# Designing a nanobody against a Streptomyces DUF4265 protein

The target is a DUF4265 domain-containing protein from Streptomyces: MSYSLGLCKFVDGELVPPDMDVVEAVLAPYGAVPGKATADGMEFWIRADDGGEAELCVSGDMVGVERPALGEIRGVIAELADRIGAGVLTPRGTFLFREDSRSHLPEGMENDSVFVSEITREALEDVEARTAN

The starting nanobody, numbered sequentially along its chain: QVKLEESGGGSVQAGGSLRLSCAASGHIFSFFAIGWFRQVPGKEREGVARISIGDGGTWYADSVRDRFTISQDNAKNTVYLQMNSLKLEDTAIYYCTLGWDLGDPSKLHPLVWGQGTQVTVSS

Co-folded model of the target and the binder:
């Protein structure tokens, strides 16, 4: 089973697609080359400065990040989430959101969420460490 | 867009069995779960069972544990609910859902609902 993270944006309780221009802009410094477009979505490969890699898949209303390397890749994921206004869904369902997303969440989701002023690598790693239990 | 196609509902005598199927189409990320809820008219929906796509972990409501089994087809994004030893109180509309698992499976946050399928158990 591979480790994956989800990036999900909500507006008025509904999941909305990411702004692809922002996605591509954030990922371009990390070598993103649009991969094969499929019926399910678009894939990207990225590589951070420490050599860590990840595969991203944009499919409809969300972004999945497959097998992200430890290290600087977490910073790229955090920057992407912050810039598109998405929260980060960790395995087993703990969410990390910016505070300004709070009023947009589906009813009840805030009870399983951590809220921050900015989604940073440190915030993401803190949430991931909590869900390891 | 992800879509759910349900099948397998119907009528059965108490003590009998039914197998519900839920075929999911579209890209299914490993952080999703597929589950079943049921609703008796006039009552709130209640969680029945769910399976996590990523690790195959299962959960069952106490009222169905040891009688119902949820499983997935590795290749097809299809989830089955085998319902054995059915009781009158199992009569309900059963809904397949796709959502994410938040530690309490009865609070699965649904993204997609099926249309529902009636299960009727008679004595």
């Amino acid at each position: 089973m591979s480790y994956s993270l989800g990036l999900c944006k909500f507006v008025d309780g509904e999941l909305v697609p990411p702004d692809m221009d922002v996605v591509e802009a954030v990922l371009a410094p990390y070598g993103a080359v649009p991969g094969k477009a499929t019926a399910d979505g678009m894939e990207f490969w990225i590589r951070a400065d420490d050599g860590g890699e990840a595969e991203l898949c944009v499919s409809g209303d969300m972004v999945g990040v497959e097998r992200p390397a430890l290290g600087e890749i977490r910073g790229v994921i955090a920057e992407l989430a912050d810039r598109i206004g998405a929260g980060v869904l960790t395995p087993r369902g703990t969410f990390l959101f910016r505070e300004d997303s709070r009023s947009h969440l589906p009813e009840g989701m805030e009870n399983d969420s951590v809220f921050v002023s900015e989604i940073t690598r440190e915030a993401l790693e803190d949430v991931e460490a909590r869900t390891a239990n | 867009q992800v879509k759910l196609e349900e099948s397998g509902g119907g009528s059965v005598q108490a003590g009998g069995s039914l197998r519900l199927s839920c075929a999911a189409s579209g890209h299914i990320f490993s952080f999703f779960a597929i589950g079943w809820f049921r609703q008796v008219p006039g009552k709130e929906r209640e969680g029945v069972a769910r399976i996590s796509i990523g690790d195959g972990g299962t959960w069952y409501a106490d009222s169905v544990r040891d009688r119902f089994t949820i499983s997935q087809d590795n290749a097809k994004n299809t989830v089955y609910l085998q319902m054995n030893s059915l009781k009158l109180e199992d009569t309900a509309i059963y809904y397949c859902t796709l959502g994410w698992d938040l530690g309490d499976p009865s609070k699965l946050h649904p993204l997609v609902w099926g249309q529902g399928t009636q299960v009727t158990v008679s004595s």

All structures and binding effects here are computed predictions that only experiments could confirm.

Trial 1. Problem: What happens when the binder changes Phe29 to Tyr in CDR1, and Gly103 to Arg and His109 to Tyr in CDR3? Solution: The variant scores above the start and becomes the running best. Tyr29 trades target Cys57, Ser59 and Val63 for Ser4 and Glu66, Arg103 forms a salt bridge with target Asp112, and Tyr109 only grazes the surface. The new charge pair plausibly helps, but its share cannot be separated out.

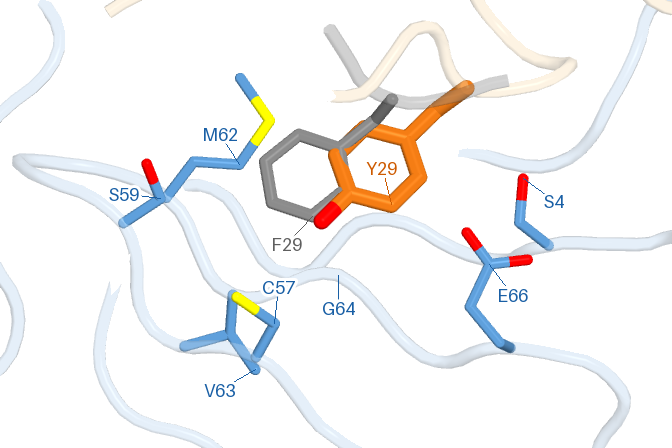
Phe29 to Tyr near target Ser4, Cys57 and Glu66, with the old side chain gray, the new one orange and target residues blue. Each close-up shows one of several predicted models, with close polar atoms joined by dashes; the discussion ignores those that don't recur across predictions.

Trial 2. Problem: What does Asp101 to Asn do in CDR3? Solution: It scores level with the running best and is not kept. Contact with target Arg92 gives way to a hydrogen bond to the backbone of target Pro91, apparently an even trade.

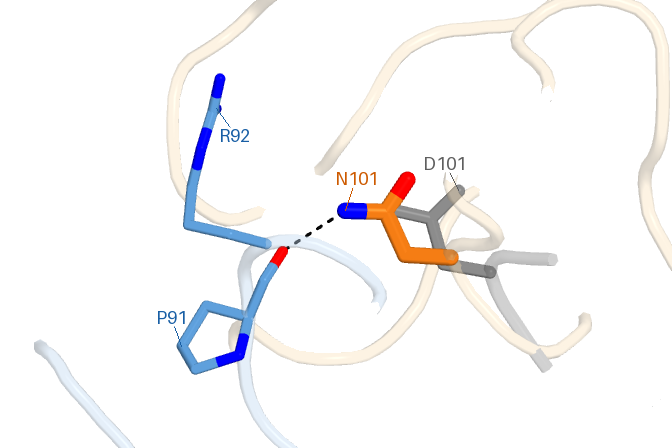
Asp101 to Asn beside target Pro91 and Arg92.

Trial 3. Problem: How does Ile28 to Gln fare in CDR1? Solution: Predicted stability is about the same, so Ile28 stays. Neither side chain holds a lasting contact with the target, which probably explains the tie.

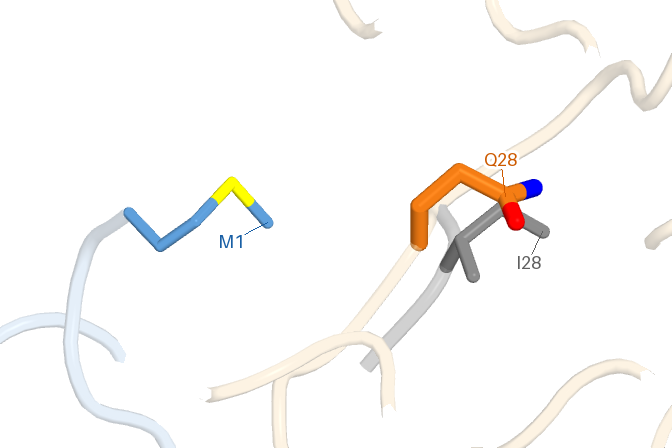
Ile28 to Gln, shown with target Met1.

Trial 4. Problem: What follows from Phe31 to Met and Phe32 to Leu in CDR1, with Leu102 to Gly and Tyr109 to Leu in CDR3? Solution: The set scores far below the running best and is dropped. It gives no reliable pose, so its contacts are unknown. Removing the Phe31 ring from target Ser4, Leu5, Gly6, Met62 and Leu89 is one possible cause among several.

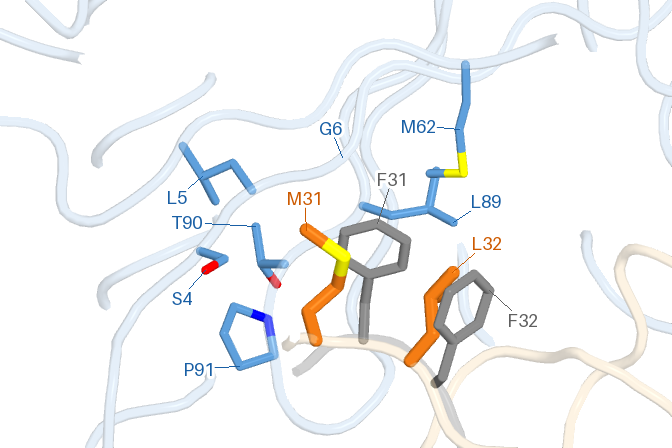
Phe31 to Met and Phe32 to Leu, with target Leu5, Met62 and Leu89.

Trial 5. Problem: What about Ile28 to Gly, Tyr29 to Glu and Tyr109 to Leu? Solution: Together they are predicted to destabilize the complex, and none is kept. The binder sits differently, with Glu29 against target Cys57 and Leu109 on target Phe95 and Met109. Tyr29 lies against target Glu66, so an acid in its place may be repelled.

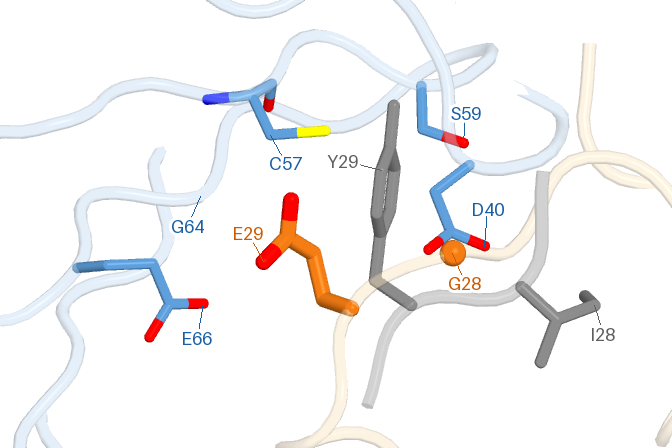
Tyr29 to Glu and Ile28 to Gly near target Cys57, Ser59 and Glu66, with the old binder overlaid on the new pose.

Trial 6. Problem: What comes of Phe32 to Asn in CDR1, Gly57 to Arg in CDR2, and Trp100 to Pro and Asp101 to Asn in CDR3? Solution: This combination scores above the running best and replaces it. Trp100 gives up a broad hydrophobic patch, including target Phe10, Leu89 and Met109, while Pro100 rests on target Phe95. Binder Leu111 now reaches Phe10, and Asn101 hydrogen-bonds to the target's Pro91 backbone. Asn32 only brushes target Met62, and Arg57 stays off the interface. A compact proline may let the loop settle differently, though no single mutation can take the credit.

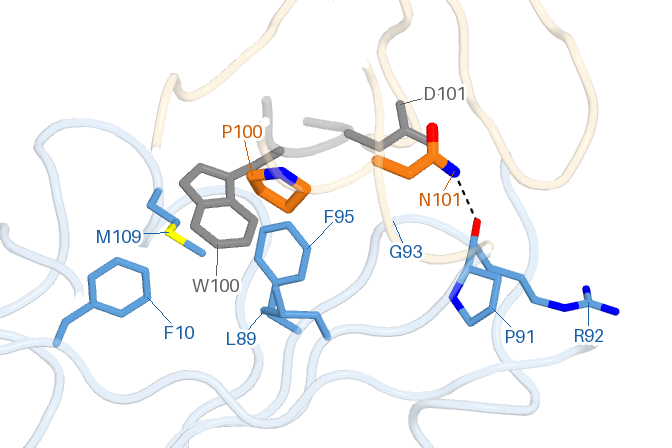
Trp100 to Pro and Asp101 to Asn, with target Phe10, Pro91 and Phe95.

Trial 7. Problem: How does the design respond to Tyr29 to Gln, Pro100 to Tyr and Leu102 to His? Solution: It scores far below the running best, which stands. The mutations replace side chains resting on target Ser4, Gly64, Glu66, Phe95 and Asp112. Disturbing both loops may be too much, but the modelled complex is too uncertain to show why.

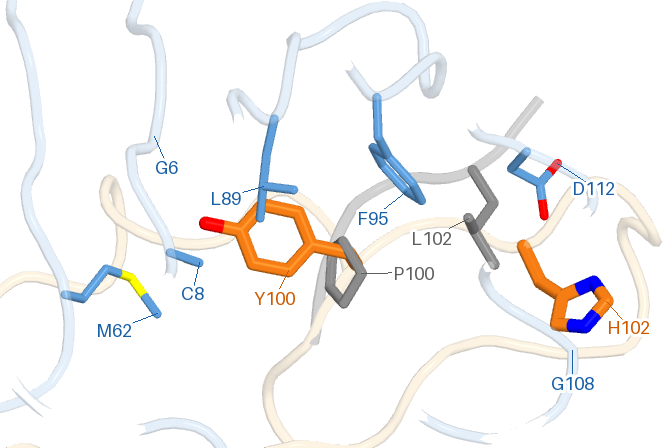
Pro100 to Tyr and Leu102 to His, overlaid on the earlier pose near target Leu89, Phe95 and Asp112.

Trial 8. Problem: What is the effect of Phe31 to Val and Pro100 to Val, with Ile53 to Ala in CDR2? Solution: They are predicted to destabilize the complex greatly and are discarded. Val100 adds target Leu89, but Val31 meets only target Leu5 and Pro91, much less than the ring covers. The binder shifts, and its Tyr29 leaves target Ser4 and Glu66. Lost bulk at position 31 probably contributes.

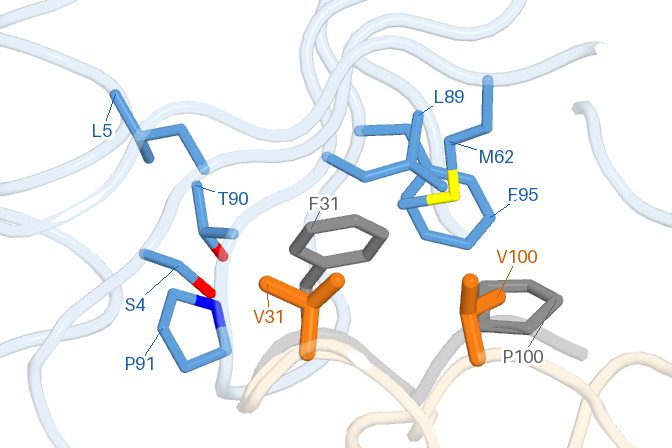
Phe31 to Val and Pro100 to Val among target Leu5, Leu89, Pro91 and Phe95.

Trial 9. Problem: Where do Gly26 to Lys and Phe31 to Asn in CDR1, plus Pro100 to Trp and Arg103 to Gly, leave the design? Solution: It scores far below the running best and is set aside. No dependable pose emerges. A small polar Asn31 seems ill suited to the greasy site around target Met62 and Leu89, although the other mutations may share the blame.

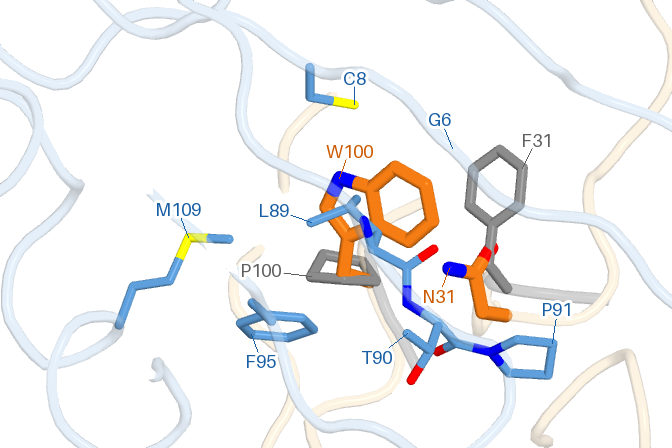
Phe31 to Asn and Pro100 to Trp, overlaid on the earlier pose near target Gly6, Leu89 and Phe95.

Trial 10. Problem: What does Leu102 to Ser do on its own? Solution: It is predicted to stabilize the complex and is carried forward. Leucine lies against target Phe95 and Asp112, whereas serine only skims the surface. Binder Tyr109 gains contact with Phe95, suggesting that the smaller residue makes room for that ring.

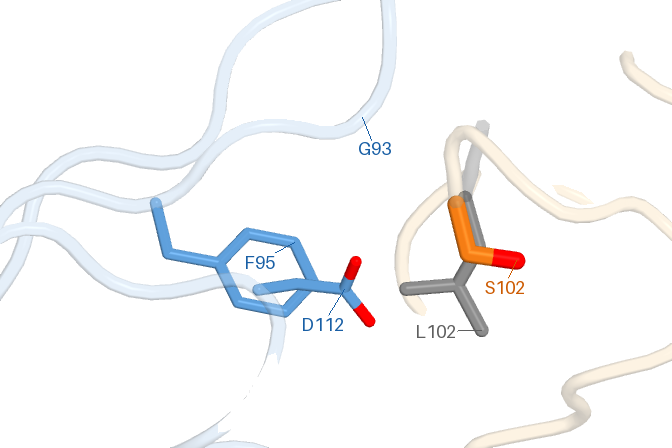
Leu102 to Ser, with target Gly93, Phe95 and Asp112.

Trial 11. Problem: How does His27 to Arg fare in CDR1? Solution: Scoring above the running best, it takes over. Histidine hydrogen-bonds to target Glu66, while arginine forms salt bridges with target Asp40, Glu43, Glu55 and Glu66 and leans on Cys57. Its length and positive charge appear well matched to this acidic cluster.

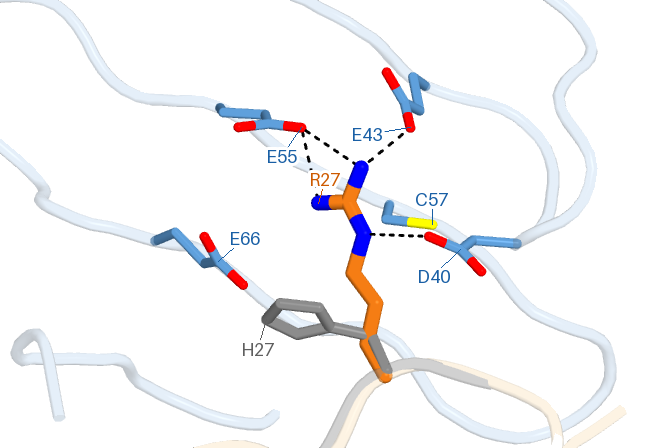
His27 to Arg among target Asp40, Glu43, Glu55 and Glu66.

Trial 12. Problem: What happens with Tyr29 to Ile? Solution: The mutation is predicted to destabilize the complex sharply, so Tyr29 remains. Isoleucine keeps target Gly64 and Glu66 but loses Ser4. Nearby, binder Arg27 loses its salt bridge to target Asp40, and binder Ser30 its hydrogen bond to target Ser2. The flat ring may brace this stretch of CDR1 in a way a branched side chain cannot.

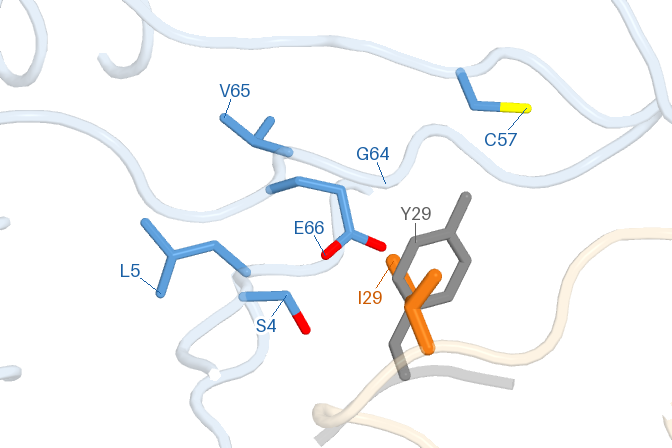
Tyr29 to Ile beside target Ser4, Gly64 and Glu66.

Trial 13. Problem: What does changing Tyr109 to His, the starting residue, do now? Solution: The two score about the same, and Tyr109 is retained. Histidine gives up target Gly108 but still sits on Phe95 and Met109 and hydrogen-bonds to Asp112. Either polar ring seems able to do the job.

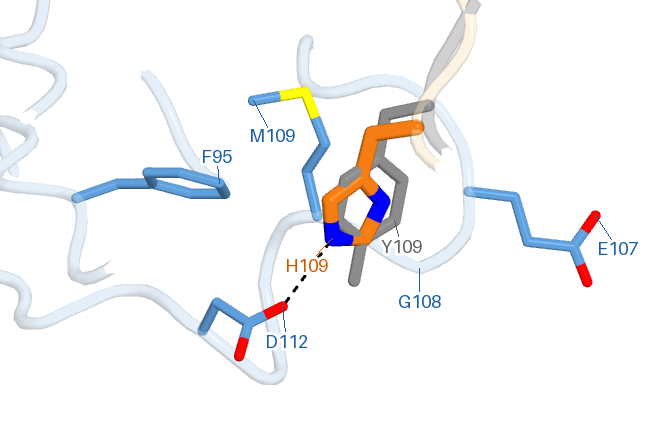
Tyr109 to His, with target Phe95, Gly108, Met109 and Asp112.

Trial 14. Problem: How does Phe31 to Val perform alone? Solution: It scores below the running best, so Phe31 stays. Valine holds target Leu5, Leu89 and Thr90 and adds Pro91, but loses Ser4, Gly6, Met62 and Gly64. It appears too short to span these strands as the ring does.

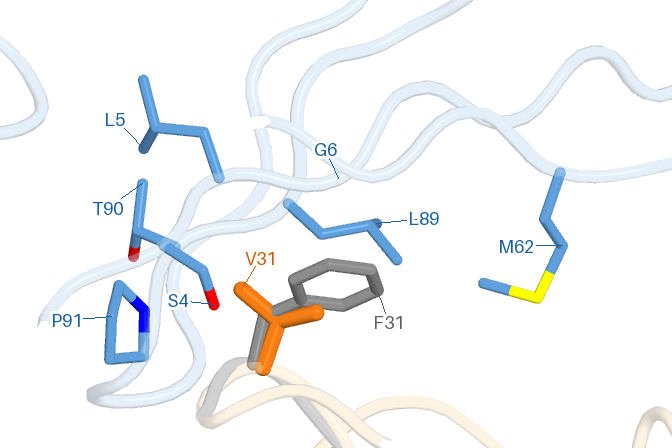
Phe31 to Val among target Ser4, Leu5, Met62 and Leu89.

Trial 15. Problem: What is the effect of Tyr109 to Phe? Solution: The variant scores far below the running best and is rejected. It adopts another pose, with Phe109 against target Ser4, Leu5, Met62, Gly64 and Glu66, the surface CDR1 otherwise covers. The hydrogen bonds to target Gly108 and Asp112 are gone. Since histidine is tolerated, a hydrogen-bonding group on this ring probably helps fix the binder's orientation.

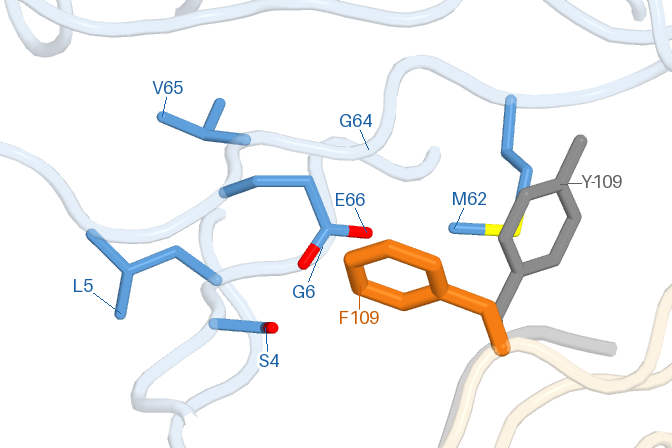
Tyr109 to Phe near target Ser4, Met62 and Glu66, with the old binder overlaid on the new pose.

Trial 16. Problem: What comes of Arg27 to His, Asn101 to Asp and Ser102 to Pro? Solution: The trio is predicted to destabilize the complex and is not adopted. His27 offers only a hydrogen bond to target Glu66 in place of the salt bridges. Asp101 bonds to the backbone of target Arg92 and Gly93, Pro102 meets target Phe95, and binder Asp55 pairs with Arg92. Given trial 11, losing Arg27 probably outweighs these gains.

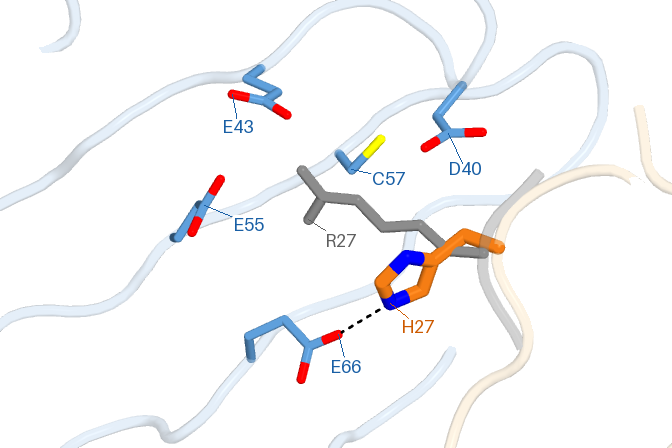
Arg27 to His among target Asp40, Glu43, Glu55 and Glu66.

Trial 17. Problem: What about Ser30 to Leu in CDR1, with Ser102 to Leu and Leu111 to Val in CDR3? Solution: These mutations score far below the running best and are dropped. Leu30 keeps contact with target Pro91 but loses serine's hydrogen bonds to target Ser2 and Ser4. Leu102 returns to target Phe95, reversing trial 10, while Val111 still touches target Phe10 and Leu15. The two serine replacements are therefore the likelier causes.

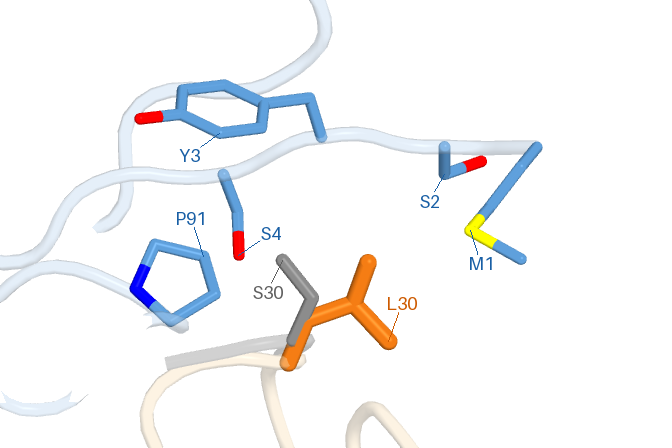
Ser30 to Leu beside target Met1, Ser2, Ser4 and Pro91.

The best design overall comes from trial 11 and scores far above the start: QVKLEESGGGSVQAGGSLRLSCAASGRIYSFNAIGWFRQVPGKEREGVARISIGDGRTWYADSVRDRFTISQDNAKNTVYLQMNSLKLEDTAIYYCTLGPNSRDPSKLYPLVWGQGTQVTVSS

It carries Arg27, Tyr29, Asn32, Arg57, Pro100, Asn101, Ser102, Arg103 and Tyr109, and its interface is predicted with confidence.

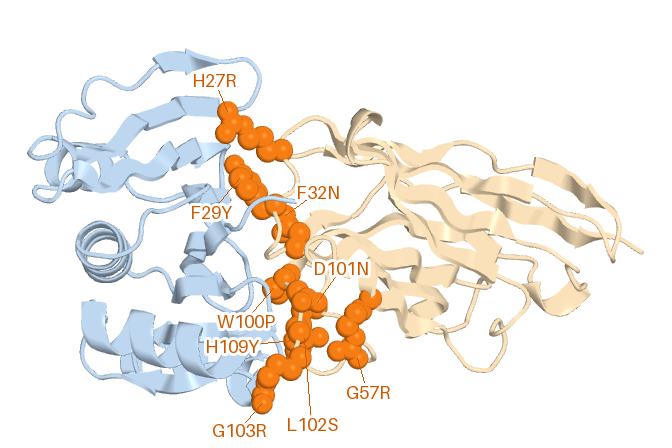
The final complex, with the target pale blue, the binder pale orange and side chains that differ from the start as orange spheres.

In CDR1, the predictions favor a long, positive side chain at position 27, facing the target's Asp40, Glu43, Glu55 and Glu66. They favor aromatic rings at 29 and 31, with tyrosine over target Gly64 and Glu66 and phenylalanine across target Leu5, Met62 and Leu89. Single mutations support all three choices. Between the rings, a small Ser30 hydrogen-bonds to the target's N-terminal stretch, though it is never changed alone.

In CDR3, they favor a small serine over leucine at 102 and a hydrogen-bonding ring, Tyr or His, at 109 to meet target Phe95, Met109 and Asp112. Pro100 and Leu111 add hydrophobic contact, Asn101 bonds to the target backbone and Arg103 pairs with target Asp112, but none is shown to help by itself. The changes to avoid, as far as these predictions go, are removing the charge at 27, putting branched aliphatic side chains at 29 or 31, and taking the polar group off the ring at 109.